A lysine near the start of a short helix stands out at this site, with a methionine beside it and an isoleucine and an arginine about a turn further on. The target is a DUF2849 domain-containing protein from Saccharibacter, and the binder is a 68-residue minibinder with two helices.

Target sequence: MKRLSHLSPDECVLLTAARLLDGRIVWRGQDGRWFDRVAQATCLTAEESAAALEEATAQAARQGVMGVYPVVARKGAPPQPVSMKEHIRAFGPTVHPEFSYAPQPEASS

Starting binder sequence: SSIEELAKAFYRAMNRMLDEYEELFKEAAEKGDDEEYYRIREKAYEKFYREQRRFRREIRRLLRREAQ

Predicted starting complex, target first:
């Protein structure tokens, strides 16, 4: 990943994966836990990211996630992944921020 | 397990789909075609959302059948 070695000062690394049993895209945050919202992701420096990726990958099966990989993001609340692919994975069904934070209502009938 | 294999296949397929859209985003951005860029972005969001919801319904259905 060439970009990880040349982060701008306003950029960081997030770790992302997919939760096996519910299909949600997840982001590694506090205490090495996985969260549904990118706002809870730990922003890592490029130097921190290699060890964090190795640890997350080693724990993935036990934590019920797969496909752990690093993503470059712009720092913020929430962090903003720089690629469109990862922005879609982070914010879900719409380009509107208000819809990106709202889970889809369950149809009970 | 069969549910685990289905989930892995789904995630690989969805990531491939998003990678294809990423190439289209890059092409539109390179040409400076903003209207096309945002149109492709909207389509990618819609397709990702629909497929992820469909997959979650399928997984829930299979989990209930295995619990029977």
């Amino acid at each position: 990943m060439k970009r990880l070695s040349h982060l701008s000062p306003d950029e960081c690394v997030l770790l992302t994966a997919a939760r096996l049993l519910d299909g949600r895209i997840v982001w590694r945050g506090q205490d090495g836990r996985w969260f549904d919202r990118v706002a809870q992701a730990t922003c890592l420096t490029a130097e921190e990211s290699a060890a964090a990726l190795e640890e997350a990958t080693a724990q993935a099966a036990r934590q019920g996630v797969m496909g752990v990989y690093p993503v470059v993001a712009r720092k913020g609340a929430p962090p903003q992944p720089v690629s469109m692919k990862e922005h879609i994975r982070a914010f879900g069904p719409t380009v509107h921020p208000e819809f990106s934070y709202a889970p889809q209502p369950e149809a009970s009938s | 397990s069969s549910i685990e294999e289905l989930a892995k296949a789904f995630y690989r397929a969805m990531n491939r789909m998003l990678d294809e859209y990423e190439e289209l985003f890059k092409e539109a951005a390179e040409k400076g075609d903003d209207e096309e860029y945002y149109r492709i972005r909207e389509k990618a969001y819609e397709k990702f959302y629909r497929e992820q919801r469909r997959f979650r319904r399928e997984i829930r259905r299979l989990l209930r059948r295995e619990a029977q």

All structures and binding changes here are computed, and none is measured in the lab. Each candidate is built on, and compared with, the best design so far, called the reference.

## Position 22

Is changing the binder's glutamate 22 to glutamine deleterious to binding? Yes, it is predicted to be. Glu22, on the first helix, hydrogen-bonds to the backbone of the target's Met84 and Lys85, whereas the glutamine version cannot be placed reliably. Exposed backbone NH groups at the start of a helix favor a negative partner, so the lost charge probably matters.

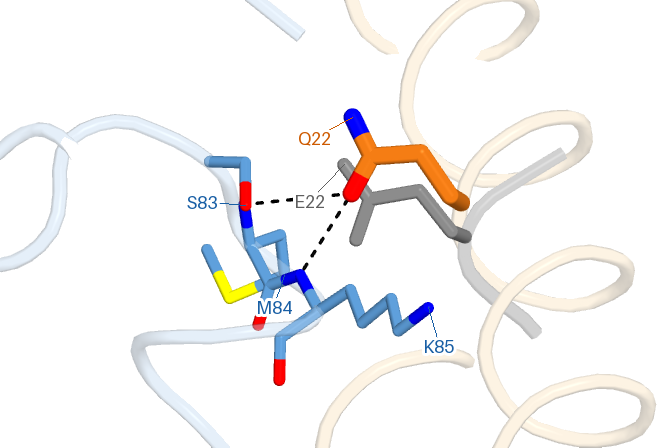
Glutamate 22 to glutamine by the target's Met84 and Lys85, with the old side chain gray, the new one orange and target residues blue. Here and below, any dashes link polar atoms that lie close in one sampled model; the discussion ignores those that don't recur across predictions.

## Positions 18, 41 and 59

Can you tell me if leucine 18 to aspartate, arginine 41 to phenylalanine and isoleucine 59 to valine compromise binding? Yes, predicted binding is badly compromised, and the pose becomes uncertain. Leu18 lies against the target's Lys85, Ile88 and Arg89, Arg41 rests on its Met84, and Ile59 only grazes its Leu21. Aspartate could be a poor match for the greasy stems of lysine and arginine, though no substitution is isolated.

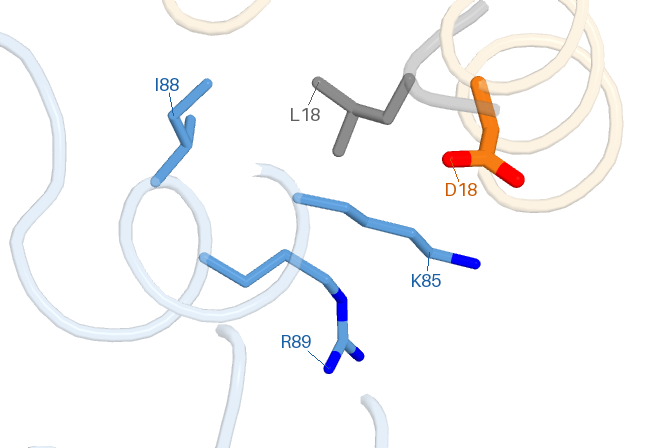
Leucine 18 to aspartate, overlaid on the reference pose near the target's Lys85, Ile88 and Arg89.

## Positions 11, 41 and 48

If we change tyrosine 11 to phenylalanine, arginine 41 to isoleucine and phenylalanine 48 to leucine, do we lose affinity? Yes, predicted affinity falls. Tyr11 touches the target's Ala18 and Met66 and hydrogen-bonds to its Arg19 backbone, while Phe48 covers its Ile25, Ile88 and Arg89. The candidate gives up a hydroxyl, an aromatic ring and the arginine over the target's Met84. With no dependable pose, their effects cannot be separated.

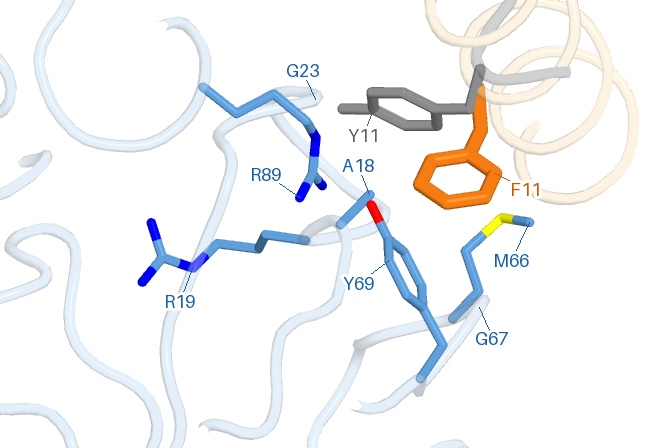
Tyrosine 11 to phenylalanine among the target's Ala18, Arg19 and Met66.

## Position 37

Is tyrosine 37 to alanine deleterious? No, it is predicted to be highly advantageous. Tyr37, on the second helix, leans on the target's Met84; alanine makes no lasting contact, and the binder shifts. Its Tyr11 and Asn15 gain hydrogen bonds to the target's Arg89, and its Asp19 settles against Lys85, although some contacts with the target's Ile88 and Pro93 go. The bulky ring may have been obstructing a better fit. This candidate becomes the reference.

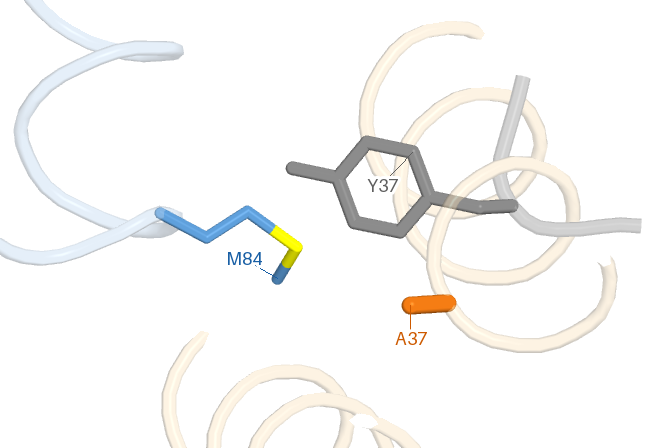
Tyrosine 37 to alanine beside the target's Met84.

## Positions 25, 45 and 52

Do phenylalanine 25 to leucine, tyrosine 45 to phenylalanine and glutamine 52 to asparagine compromise binding? Yes, severely, according to the prediction. Leu25 still meets the target's Met84, and Phe45 its Ile88 and Gly92. But the binder shifts, and the hydrogen bonds from positions 45 and 52 to the target's backbone at Gly92 and Gly23 disappear. A missing hydroxyl and a shorter amide plausibly explain those losses.

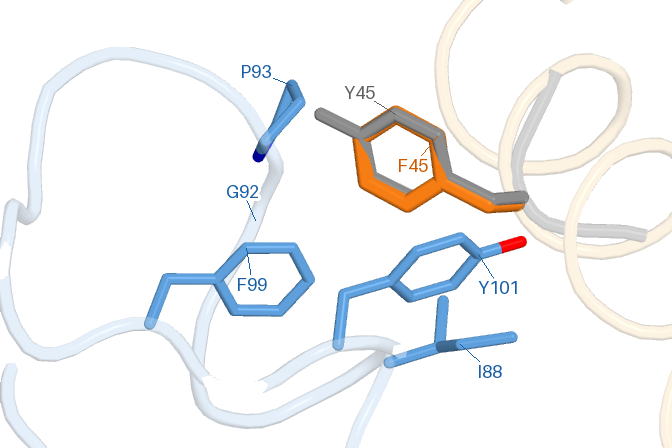
Tyrosine 45 to phenylalanine near the target's Ile88 and Gly92, with the old binder overlaid on the new pose.

## Position 18

If we change leucine 18 to isoleucine, do we lose affinity? Yes, predicted affinity falls steeply. Leu18 nestles against the target's Lys85 and Arg89, but its isomer yields no trustworthy complex. Isoleucine is equally greasy and branches nearer the backbone, which suggests that shape matters here.

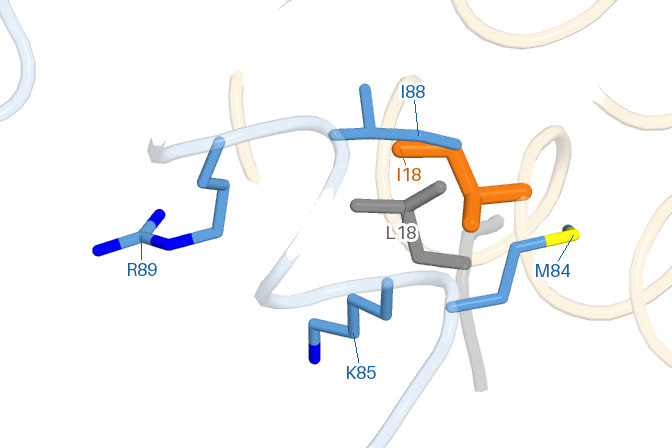
Leucine 18 to isoleucine facing the target's Lys85, Ile88 and Arg89.

## Positions 11, 15 and 41

Are tyrosine 11 to tryptophan, asparagine 15 to threonine and arginine 41 to leucine deleterious? Yes, the prediction is strongly unfavorable, and the binder's placement is unclear. In the reference, Tyr11 hydrogen-bonds to the target's Gly67 backbone and Arg89, Asn15 also to Arg89, and Arg41 to its His87. Altering all these polar groups at once may disrupt too many links.

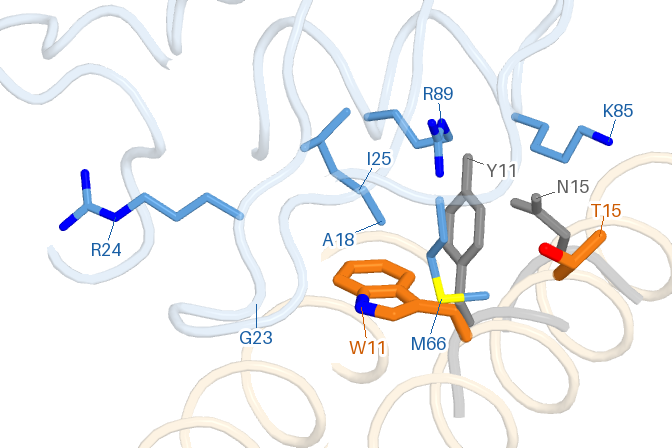
Tyrosine 11 to tryptophan and asparagine 15 to threonine near the target's Met66, Lys85 and Arg89.

## Positions 18, 21 and 53

Can you tell me whether leucine 18 to isoleucine, tyrosine 21 to phenylalanine and arginine 53 to tryptophan compromise binding? Yes, modelled binding suffers greatly, with no clear pose. Tyr21 only brushes the target's Met84, and Arg53 has no regular partner. Isoleucine 18 causes a large loss alone, and its companions do not rescue it.

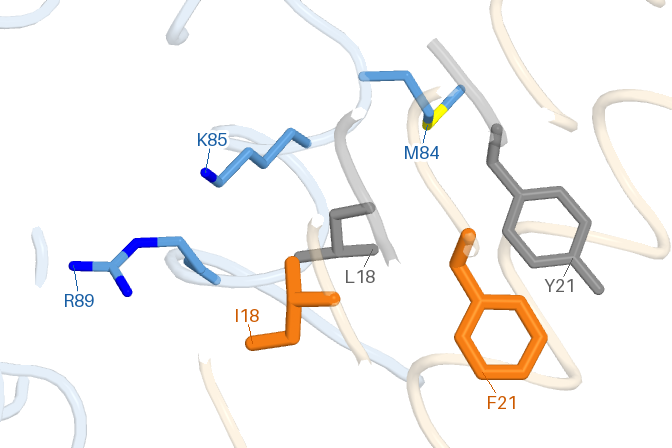
Leucine 18 to isoleucine and tyrosine 21 to phenylalanine by the target's Met84, Lys85 and Arg89.

## Positions 4, 41 and 55

If we change glutamate 4 to leucine, arginine 41 to glutamine and phenylalanine 55 to leucine, do we lose affinity? Yes, a large drop is expected. Leu4 keeps the contact with the target's Leu20. Gln41 keeps the target's Met84 but loses Ile88 and the His87 hydrogen bond, and Leu55 hardly reaches the target's Asp22–Gly23 turn that Phe55 covers. The binder shifts, perhaps because these smaller side chains support it less well.

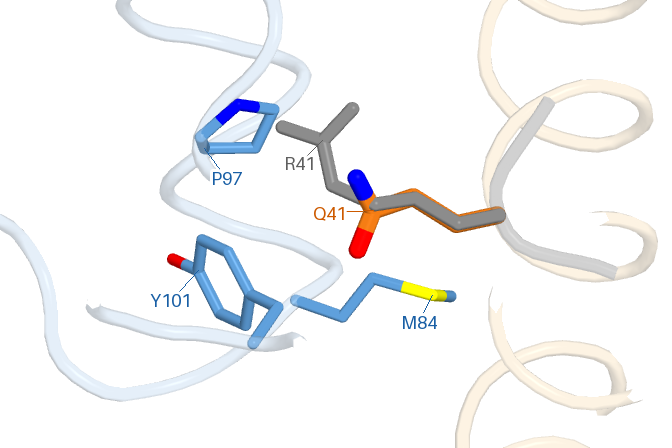
Arginine 41 to glutamine near the target's Met84, with the old binder overlaid on the new pose.

## Positions 18, 22 and 49

Are leucine 18 to arginine, glutamate 22 to aspartate and tyrosine 49 to arginine deleterious? Yes, very much so in the prediction, which settles on no firm pose. Arg18 would put positive charge beside the target's Lys85 and Arg89, and Asp22 may be too short for the backbone bonds that glutamate makes. Tyr49 has no consistent contact to lose.

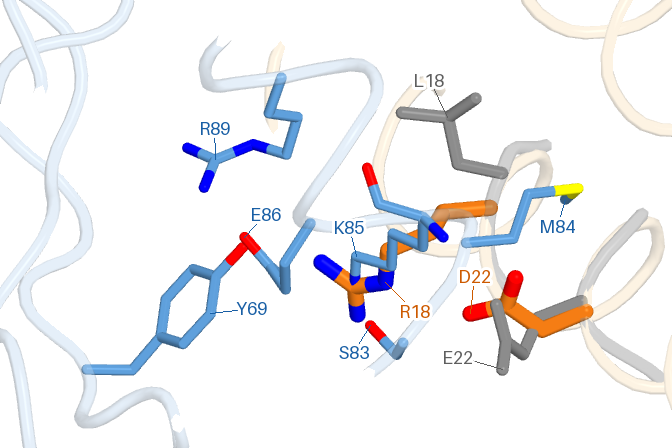
Glutamate 22 to aspartate and leucine 18 to arginine, overlaid on the reference pose by the target's Met84, Lys85 and Arg89.

## Position 18

Does leucine 18 to valine compromise binding? Yes, computed binding is far weaker, and the arrangement is unresolved. Valine is shorter and, like isoleucine, branches early and favors helices less. It probably cannot reproduce leucine's fit against the target's Lys85 and Arg89.

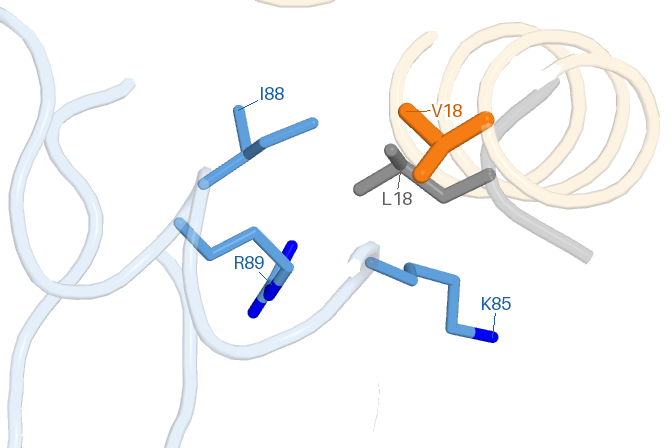
Leucine 18 to valine opposite the target's Lys85, Ile88 and Arg89.

## Positions 18, 48 and 49

If we change leucine 18 to tryptophan, phenylalanine 48 to tyrosine and tyrosine 49 to tryptophan, do we lose affinity? Yes, predicted affinity drops sharply, and no convincing complex forms. All three side chains grow. Leu18 and Phe48 already press on the target's Arg89 and nearby residues, so crowding is a plausible cause.

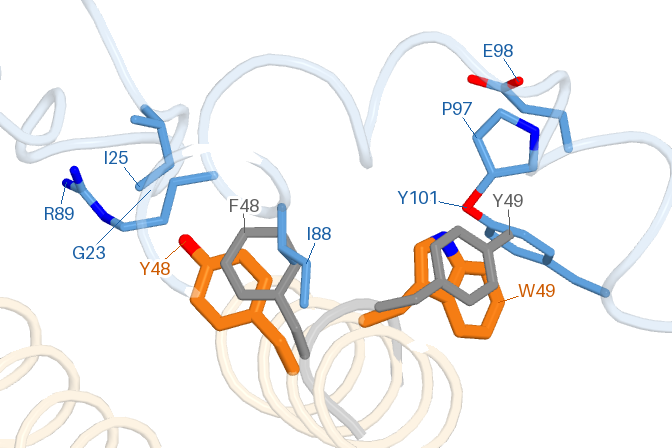
Tyrosine 49 to tryptophan and phenylalanine 48 to tyrosine, overlaid on the reference pose near the target's Ile25, Ile88 and Arg89.

## Positions 19, 22 and 56

Are aspartate 19 to tryptophan, glutamate 22 to leucine and arginine 56 to phenylalanine deleterious? Yes, they are predicted to be very damaging, leaving the pose in doubt. These nonpolar replacements cannot recreate Asp19's salt bridge to the target's Lys85, Glu22's backbone bonds, or Arg56's bond to the target's Asp22 backbone. Removing a like charge near the target's Arg24 apparently does not compensate.

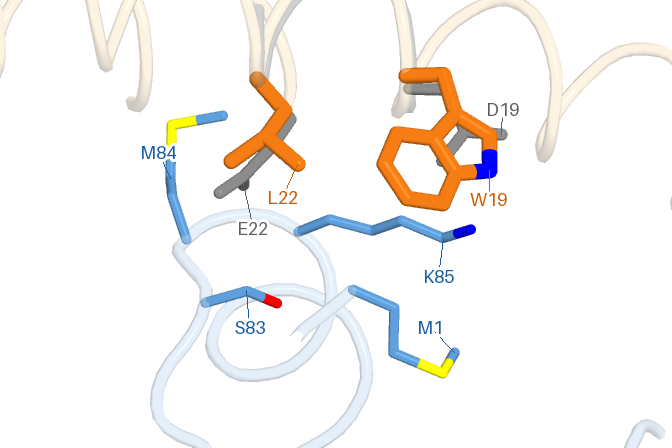
Glutamate 22 to leucine and aspartate 19 to tryptophan, overlaid on the reference pose by the target's Met84 and Lys85.

## Positions 8, 15 and 45

Can you tell me if lysine 8 to serine, asparagine 15 to serine and tyrosine 45 to glutamate compromise binding? Yes, predicted binding weakens. Ser8 scarcely reaches the target's Met66, which the binder's Ala7 and Tyr11 also release. Ser15 hydrogen-bonds to the target's Lys85 instead of Arg89, and Glu45 keeps its Ile88 but loses Gly92. Thinner packing may account for the decline.

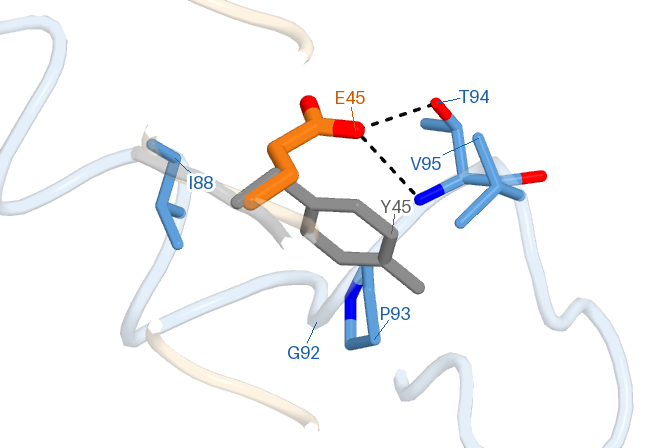
Tyrosine 45 to glutamate beside the target's Ile88 and Gly92.

## Positions 15, 34 and 38

If we change asparagine 15 to glutamine, aspartate 34 to arginine and tyrosine 38 to histidine, do we lose affinity? No, we are predicted to gain it. The longer Gln15 rests on the target's Tyr69 and hydrogen-bonds to Tyr69 and Lys85, while the binder's bonds from positions 11 and 15 to Arg89 lapse. Positions 34 and 38 make no persistent contact before or after. Gln15 is thus a likely contributor, though it is not tested alone. All three substitutions enter the reference.

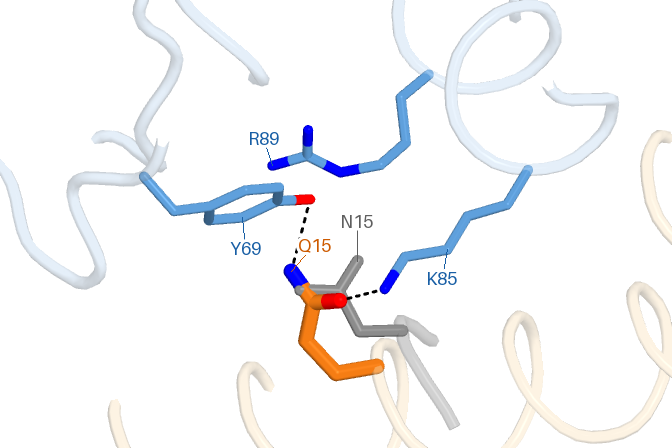
Asparagine 15 to glutamine among the target's Tyr69, Lys85 and Arg89.

## Positions 41, 42 and 55

Are arginine 41 to phenylalanine, glutamate 42 to methionine and phenylalanine 55 to histidine deleterious? No, together they are predicted to be roughly neutral. In a shifted pose, Phe41 gives up the bond to the target's His87 but meets its Met84, Ile88 and Tyr101, and Met42 reaches its Pro97. His55 largely lets go of the target's Asp22–Gly23 turn. Gains and losses may cancel, and the reference stays.

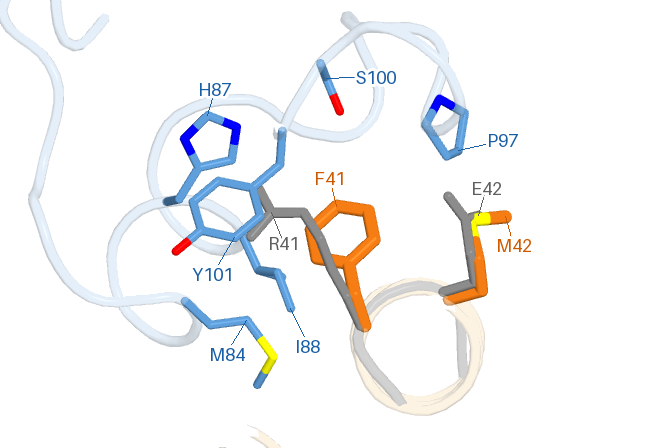
Arginine 41 to phenylalanine and glutamate 42 to methionine near the target's Met84, Pro97 and Tyr101, with the old binder overlaid on the new pose.

## What does this target want from a binder?

The best design combines tyrosine 37 to alanine, asparagine 15 to glutamine, aspartate 34 to arginine and tyrosine 38 to histidine. Its interface is modelled with confidence, and its predicted binding is far better than the starting design's.

Final binder sequence: SSIEELAKAFYRAMQRMLDEYEELFKEAAEKGDREEAHRIREKAYEKFYREQRRFRREIRRLLRREAQ

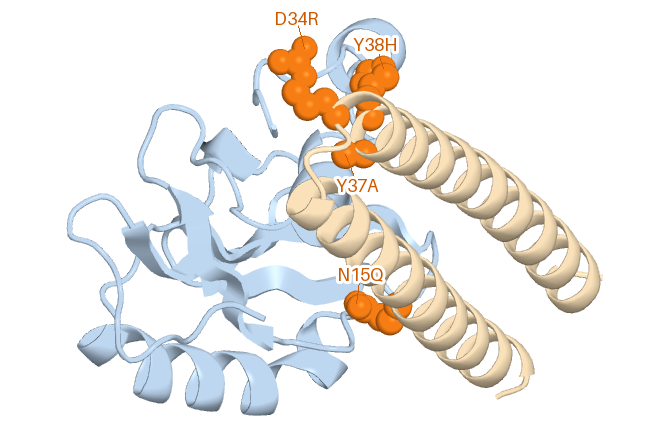
The final complex, with the target pale blue, the binder pale orange and the substituted side chains as orange spheres.

The predictions favor a binder that surrounds the target's Lys85: leucine at 18 against its stem, glutamate at 22 on its backbone, aspartate at 19 for the salt bridge, and glutamine at 15 bridging to the target's Tyr69. They also favor a small residue at 37. Single substitutions support the choices at 18, 22 and 37; the rest depend on contacts and combined changes.

Around this center, the favored design keeps aromatic rings: Tyr11 by the target's Met66, Phe25 on Met84, Tyr45 and Phe48 on Ile88, and Phe55 over Gly23. Gln52 bonds to the target's Gly23 backbone, and position 41 may accept phenylalanine as well as arginine. The predictions argue against early branching at 18, removing the charge at 22, restoring tyrosine at 37, and trimming several contact residues at once.